# Antibody Fv designs against Clostridium sporulation protein YqfC

Target, YqfC: MVKKSSVKEKVTEKLSLPKDIVLNMPNIKILGDKEVLIENHGGIIEYTADVVKLKSSLGEILIKGEGFQIKDISEDDIYILGKIDSLGFIK

Starting Fv, with heavy (HC) and light (LC) chains each numbered sequentially: VH: QVQLLESGAELARPGASVKLSCKASGYTYTVKAFQWVRQRPGQGLEWIGAIWPGDGDTRYSQKFKGKATLTADTSSSTASMQLSSLASEDSAVYYCARTYKSRQYWGQGTSVTVSS VL: DIQMTQSPSSLSASLGGKVTITCKANQDISFLLAWYQHKPGKGPRLLIYYASRLSSGISSRFSGSGSGRDYSFSISNLEPEDAATYYCLQLLTPPRTFGGGTKLEIK

Folding the sequences together gives this model.
Amino acid sequence: MVKKSSVKEKVTEKLSLPKDIVLNMPNIKILGDKEVLIENHGGIIEYTADVVKLKSSLGEILIKGEGFQIKDISEDDIYILGKIDSLGFIK
Amino acid sequence: QVQLLESGAELARPGASVKLSCKASGYTYTVKAFQWVRQRPGQGLEWIGAIWPGDGDTRYSQKFKGKATLTADTSSSTASMQLSSLASEDSAVYYCARTYKSRQYWGQGTSVTVSS
Amino acid sequence: DIQMTQSPSSLSASLGGKVTITCKANQDISFLLAWYQHKPGKGPRLLIYYASRLSSGISSRFSGSGSGRDYSFSISNLEPEDAATYYCLQLLTPPRTFGGGTKLEIK
């Protein structure tokens, strides 16, 4: 039993959102302006040294910066190193 | 058990249309696209397109624009592909695929035969 | 679209041997490449993603390498079950594109 899933279920109940949407939201962890981990993304649309664009349940995640490199990757998660200038969601 | 179940074999005349389906079962919702691939007899794999069910966004290989139309229904976890104006070169096995919890799942394949 | 040139188109090899297959992209794809095995009557099977990472449950007899535009895939200690057609697929951006495939026969 993993504690992470129970936190997502609690948020779903409190906000009256459909559980399936909340359980698949992207989880974005940023360390300073140098590292970002994105969990539950919907796939890579663009990846260059200056731009990372991913699908997500909240729209496309657009990260702009310099020197982006993938440190680790799986089908659901991506861990990127580089200088982050901006991160946002676009439609 | 997680699986993708594709619709049954199709036999069609030239010029007709068919609609193939791909149902995900055993899944909790995922943000991943349904992807479609085909293989013609004696040929390699061809990537057709992808659909993200959440926002309906689609991407197509140029070859299949106007030939294939992808739709998805999140409530039934089903993706569909309509193939229009069928010709003999559309005779192939059509596969769907999707990722769930870092594993990639493929349907069993749907055979489409176009004959005069 | 990104074009993938895969070679050779076919090869034959002996049990216990080793084979190597290559794919070349027409632009830098930054390791975003997968290798698939496909046998008649079955859906494709993902072997390697991100150029060199083994998919879950895949034997370490399969390996991948490369960078930039040039990528290689190898099978060591060939077994009869390795007879299949193998494909690369670029993962950089949709539309995705397969290489032309390599049919492997085991003697």

All structures and outcomes here were predicted computationally, and none was checked by experiment.

## HC p.Tyr29Ile + HC p.Lys32Leu + HC p.Arg59Phe

Compared with its parent, the starting Fv, this design ranked far lower for predicted binding. In the parent, HC Tyr29 (CDR-H1) rested against target Asn24, while HC Lys32 (CDR-H1) and Arg59 (CDR-H2) formed salt bridges with target Asp76 and Glu60, respectively. Removing those charges may have been costly, but no reliable pose emerged to show it.

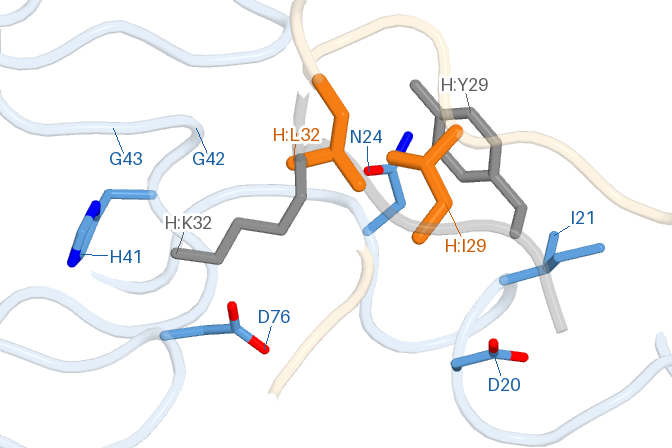
HC p.Lys32Leu + HC p.Tyr29Ile near target Asn24, His41 and Asp76, with old side chains gray, new ones orange and target residues blue. The close-ups each come from a single predicted structure, whose polar contacts are dashed; a bond that most other predictions lack is treated as absent in the text.

## HC p.Val31Asn + LC p.Tyr50Glu + LC p.Leu92Ile

This variant was predicted to bind far worse and could not be placed with confidence. HC Val31 (CDR-H1) had touched target His41, Gly42 and Ser57, and LC Leu92 (CDR-L3) target Tyr47. LC Tyr50 (CDR-L2) had covered target Ile70 and Ile73, a hydrophobic patch probably ill suited to glutamate.

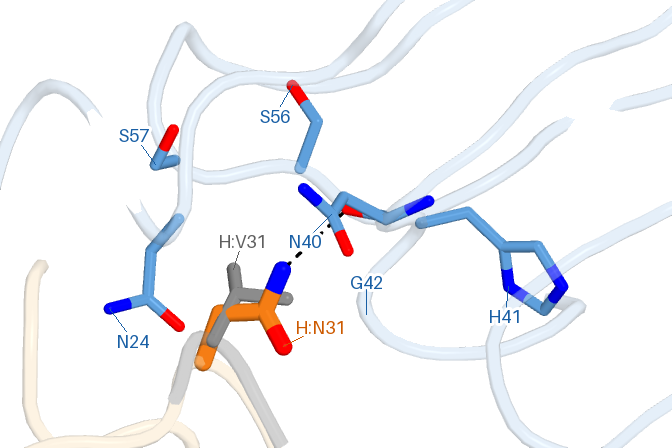
HC p.Val31Asn near target His41, Gly42 and Ser57.

## HC p.Tyr29Phe + HC p.Arg59Leu + HC p.Thr99Ile

Predicted binding fell steeply with these changes, leaving no dependable pose. Leucine could not reproduce the salt bridge from HC Arg59 to target Glu60. The other changes removed hydroxyls beside target Asn24 and, in CDR-H3, beside target Glu75, so the cause remained unresolved.

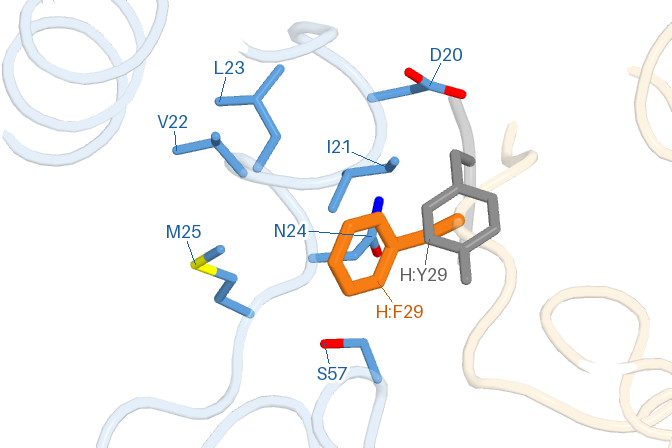
HC p.Tyr29Phe, overlaid on the parent's pose, near target Leu23 and Asn24.

## HC p.Val31His + HC p.Thr99Gly + HC p.Ser102Gly

Modelled affinity was about unchanged, and the parent stayed. HC His31 hydrogen-bonded to target Asn24 and Asn40. The glycines gave up packing against target Glu75, although HC Gly102 kept a backbone hydrogen bond to target Asp76. Gains in CDR-H1 may have offset losses in CDR-H3.

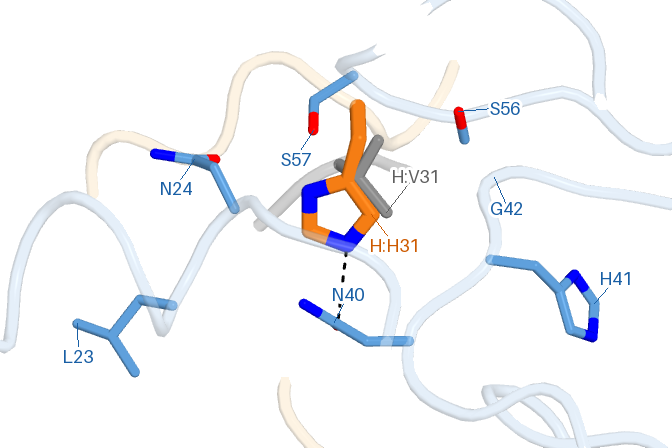
HC p.Val31His near target Asn24, Asn40 and Ser57.

## HC p.Thr99Trp + LC p.Tyr49Gly + LC p.Arg96Lys

Against the parent, this design ranked higher for predicted binding and replaced it. HC Trp99 lay against target Glu75, as threonine had. LC Lys96 (CDR-L3) lost arginine's hydrogen bond to the target Ile44 backbone, and LC Gly49 (framework) lost tyrosine's glancing contact with target Ile73 and Ser74.

Neighbouring LC Tyr50 gained hydrogen bonds to target Glu75 and the Ser74 backbone. Removing the adjacent ring may have let it settle, though no change could be credited individually.

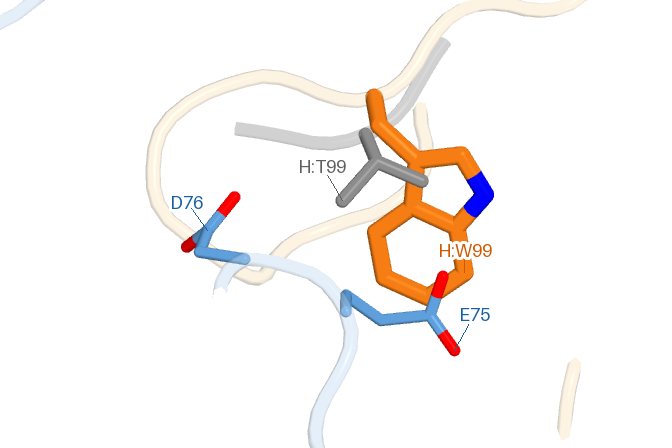
HC p.Thr99Trp near target Glu75 and Asp76.

## HC p.Val31Asn

The HC p.Val31Asn variant was expected to bind worse and was dropped. Asparagine hydrogen-bonded to the target Asn40 backbone but lost valine's packing against target Gly42 and Ser57. The polar contact apparently did not repay that loss in this parent.

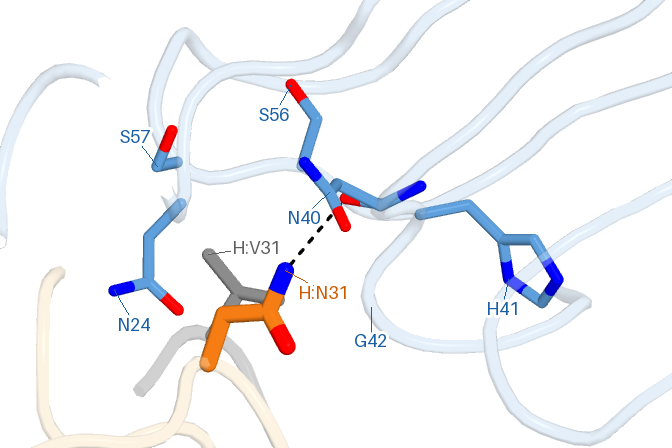
HC p.Val31Asn near target Asn40, Gly42 and Ser57.

## HC p.Val31Asn + LC p.Phe31Ile + LC p.Leu92Ala

Predicted binding moved upward with this combination, which became the parent. HC Asn31 now hydrogen-bonded to the backbone of target Asn40 and His41 while touching Gly42. LC Ile31 (CDR-L1) kept phenylalanine's contact with target Ile70 but not Ile73. LC Ala92 exchanged packing against target Tyr47 for a hydrogen bond between their backbones.

Since asparagine alone had fared worse, the gain probably depended on one or both LC changes, perhaps because smaller side chains allowed a closer approach.

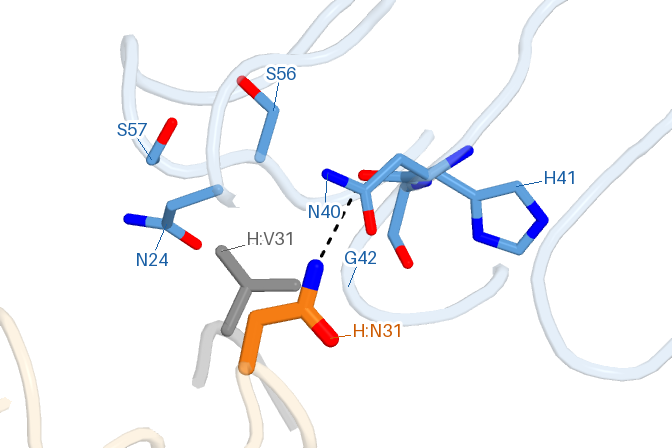
HC p.Val31Asn near target Asn40, His41 and Gly42.

## LC p.Lys96Arg

Computed affinity after LC p.Lys96Arg was essentially unchanged, so lysine stayed. Lysine had no lasting target contact, and the restored arginine only grazed target Ile44 without recovering its original hydrogen bond. Neither seemed to contribute much here.

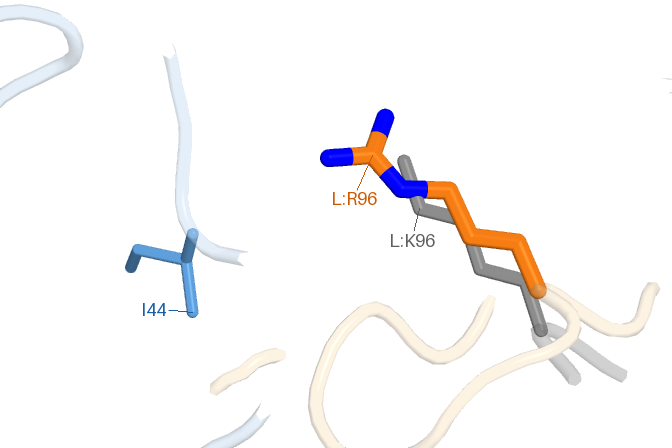
LC p.Lys96Arg near target Ile44.

## HC p.Trp99Thr

Set beside the parent, HC p.Trp99Thr ranked about equally for predicted binding, and tryptophan was retained. Either residue leaned on target Glu75, and with threonine present HC Ser102 did too. The large ring therefore appeared dispensable.

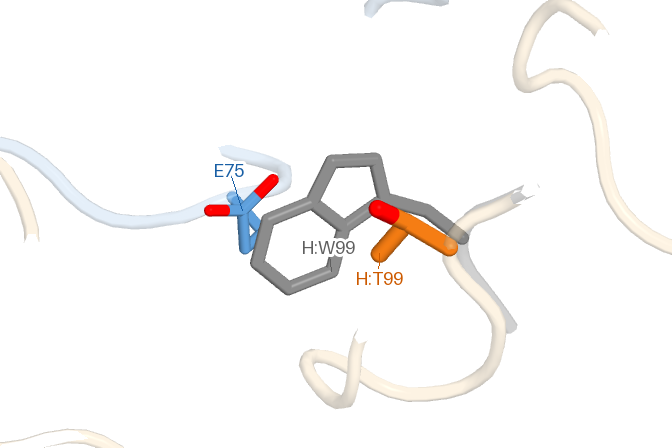
HC p.Trp99Thr near target Glu75.

## HC p.Trp52Leu + HC p.Ser102Leu + LC p.Ser30Arg

This design was predicted to bind far worse, and in a different pose. HC Trp52 (CDR-H2) had hydrogen-bonded to the target Gly42 backbone and lain against Lys55, while LC Ser30 (CDR-L1) had touched target Tyr47. Now HC Leu52 met target Lys19 and Leu23, HC Leu102 met target Ser57, and LC Arg30 bonded to the target Leu15 backbone. Losing tryptophan's flat ring and NH donor may have helped dislodge the Fv.

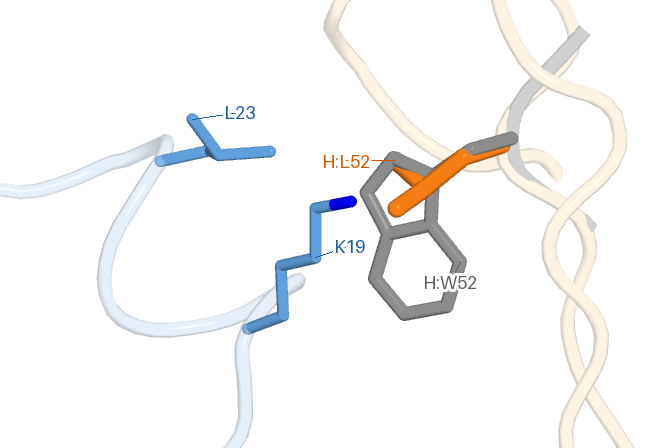
HC p.Trp52Leu near target Lys19 and Leu23, with the parent overlaid on the variant's pose.

## HC p.Lys32Arg + HC p.Asp57Trp + LC p.Tyr50Trp

Computed binding dropped sharply, and no credible pose was found. HC Lys32 had bonded to the backbone of target His41 and Glu75 as well as pairing with Asp76, and LC Tyr50 had fitted along target Ile73 to Glu75. Bulkier replacements may not have suited either site, and tryptophan at HC 57 (CDR-H2) removed a charge paired with target Lys55.

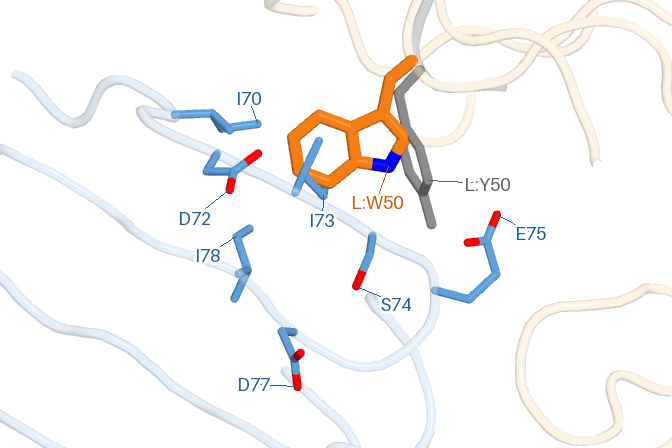
LC p.Tyr50Trp, overlaid on the parent's pose, near target Ile73, Ser74 and Glu75.

## HC p.Ser102Gly

Predicted affinity after HC p.Ser102Gly stayed about level, and the change was not kept. Serine had only brushed target Glu75 and Asp76, and glycine made no persistent contact, so there was probably little to lose.

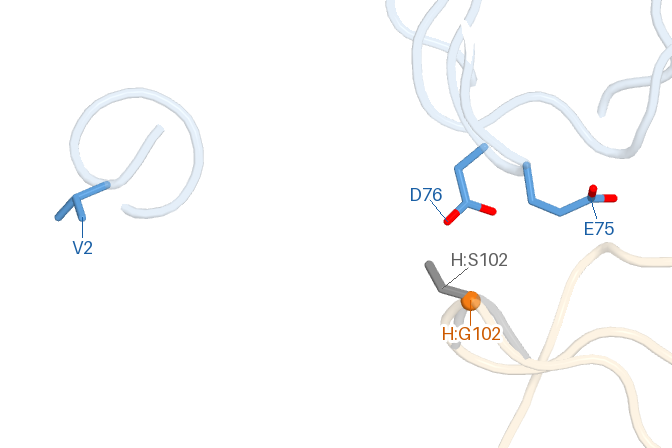
HC p.Ser102Gly near target Glu75 and Asp76.

## LC p.Leu32Phe + LC p.Tyr50Ile + LC p.Ala92Ser

Relative to the parent, this design ranked far lower for predicted binding, with no trustworthy pose. LC Leu32 (CDR-L1) had nestled against target Tyr47 and Ile70, where phenylalanine may have been too large. Isoleucine lacked the ring and hydroxyl of LC Tyr50, which had bonded to the target Ser74 backbone. Whether LC Ser92 could keep alanine's backbone bond was unknown.

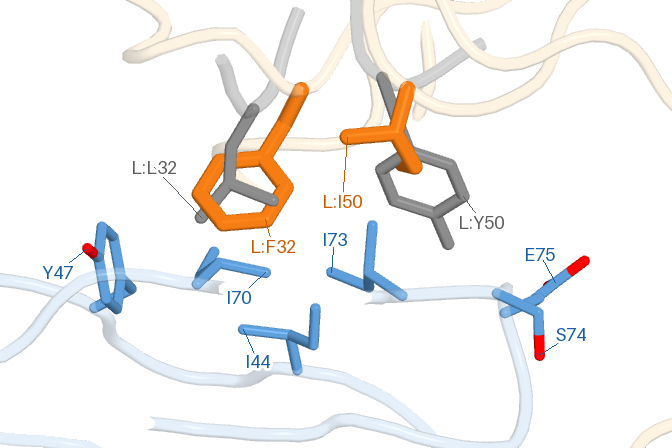
LC p.Leu32Phe + LC p.Tyr50Ile near target Tyr47, Ile70 and Ile73.

## LC p.Leu32Asn

The LC p.Leu32Asn variant was expected to bind far worse, and its placement was uncertain. Asparagine is close to leucine in size, but its amide is costly to bury without partners. This single change suggested that target Tyr47 and Ile70 needed a well-fitting hydrophobic neighbour.

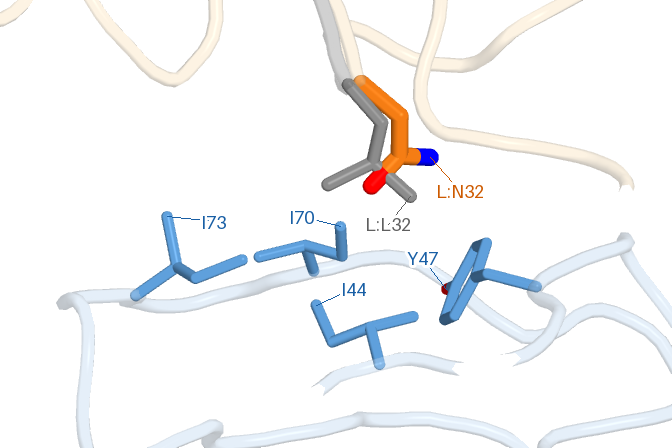
LC p.Leu32Asn, overlaid on the parent's pose, near target Ile44, Tyr47 and Ile70.

## LC p.Pro94Leu

With LC p.Pro94Leu, predicted binding rose, and the design became the parent. Proline in CDR-L3 had touched target Glu46. Leucine instead packed against target Ile45 and formed a backbone-to-backbone hydrogen bond with it, plausibly using the amide NH that proline lacks. HC Trp99 also gained a hydrogen bond to target Glu75, and LC Leu32 reached target Ile44.

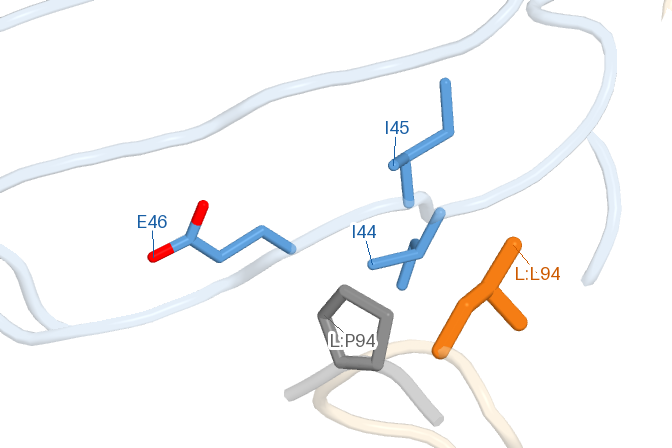
LC p.Pro94Leu near target Ile44, Ile45 and Glu46.

## HC p.Trp52Gly + LC p.Arg53Gln + LC p.Ala92Tyr

Modelled affinity was greatly reduced, and no convincing pose emerged. Glycine removed the HC Trp52 ring from beside target Gly42 and Lys55. Glutamine could not preserve the salt bridge from LC Arg53 (CDR-L2) to target Asp72, and LC Tyr92 may have crowded the backbone pairing with target Tyr47. These effects could not be separated.

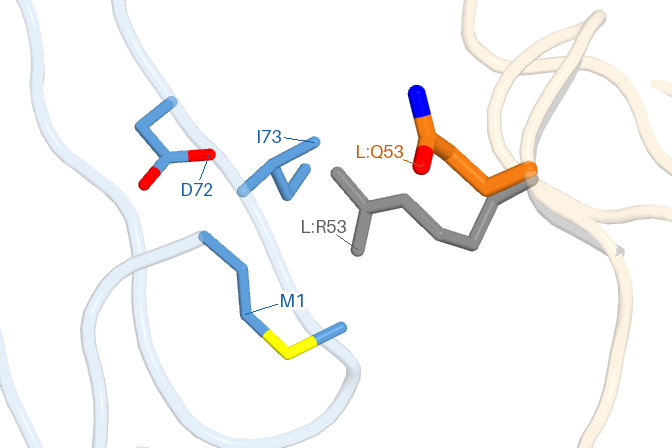
LC p.Arg53Gln, overlaid on the parent's pose, near target Asp72 and Ile73.

## Final design

The best design ranked far above the start for predicted binding and had a confidently modelled interface. It carried HC p.Val31Asn + HC p.Thr99Trp + LC p.Phe31Ile + LC p.Tyr49Gly + LC p.Leu92Ala + LC p.Pro94Leu + LC p.Arg96Lys.

Final sequence: VH: QVQLLESGAELARPGASVKLSCKASGYTYTNKAFQWVRQRPGQGLEWIGAIWPGDGDTRYSQKFKGKATLTADTSSSTASMQLSSLASEDSAVYYCARWYKSRQYWGQGTSVTVSS VL: DIQMTQSPSSLSASLGGKVTITCKANQDISILLAWYQHKPGKGPRLLIGYASRLSSGISSRFSGSGSGRDYSFSISNLEPEDAATYYCLQLATLPKTFGGGTKLEIK

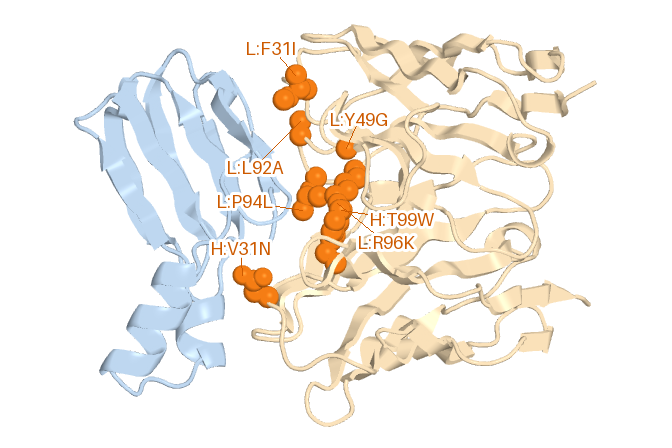
The final complex, with the target pale blue, the Fv pale orange and side chains differing from the start as orange spheres.

## What the predictions favored

The clearest preferences came from single changes. The predictions favored hydrophobic leucine at LC 32, against target Ile44, Tyr47 and Ile70, and leucine over proline at LC 94, pairing with the target strand at Ile45. Small LC Ala92 paired with the same strand, and HC Asn31 with the backbone of target Asn40 and His41, but these were favored only in combination.

Every parent kept complementary charges: HC Lys32 for target Asp76, HC Asp55 and Asp57 for target Lys55, HC Arg59 for target Glu60, and LC Arg53 for target Asp72. Each also kept HC Trp52 and LC Tyr50, aromatics that both packed and hydrogen-bonded. By contrast, HC 99, HC 102 and LC 96 tolerated the single changes tried.

The predictions argued against a polar residue at LC 32 and against introducing HC Asn31 alone. They also disfavored disturbing the salt bridges, HC Trp52 or LC Tyr50, although that evidence came only from designs with several changes.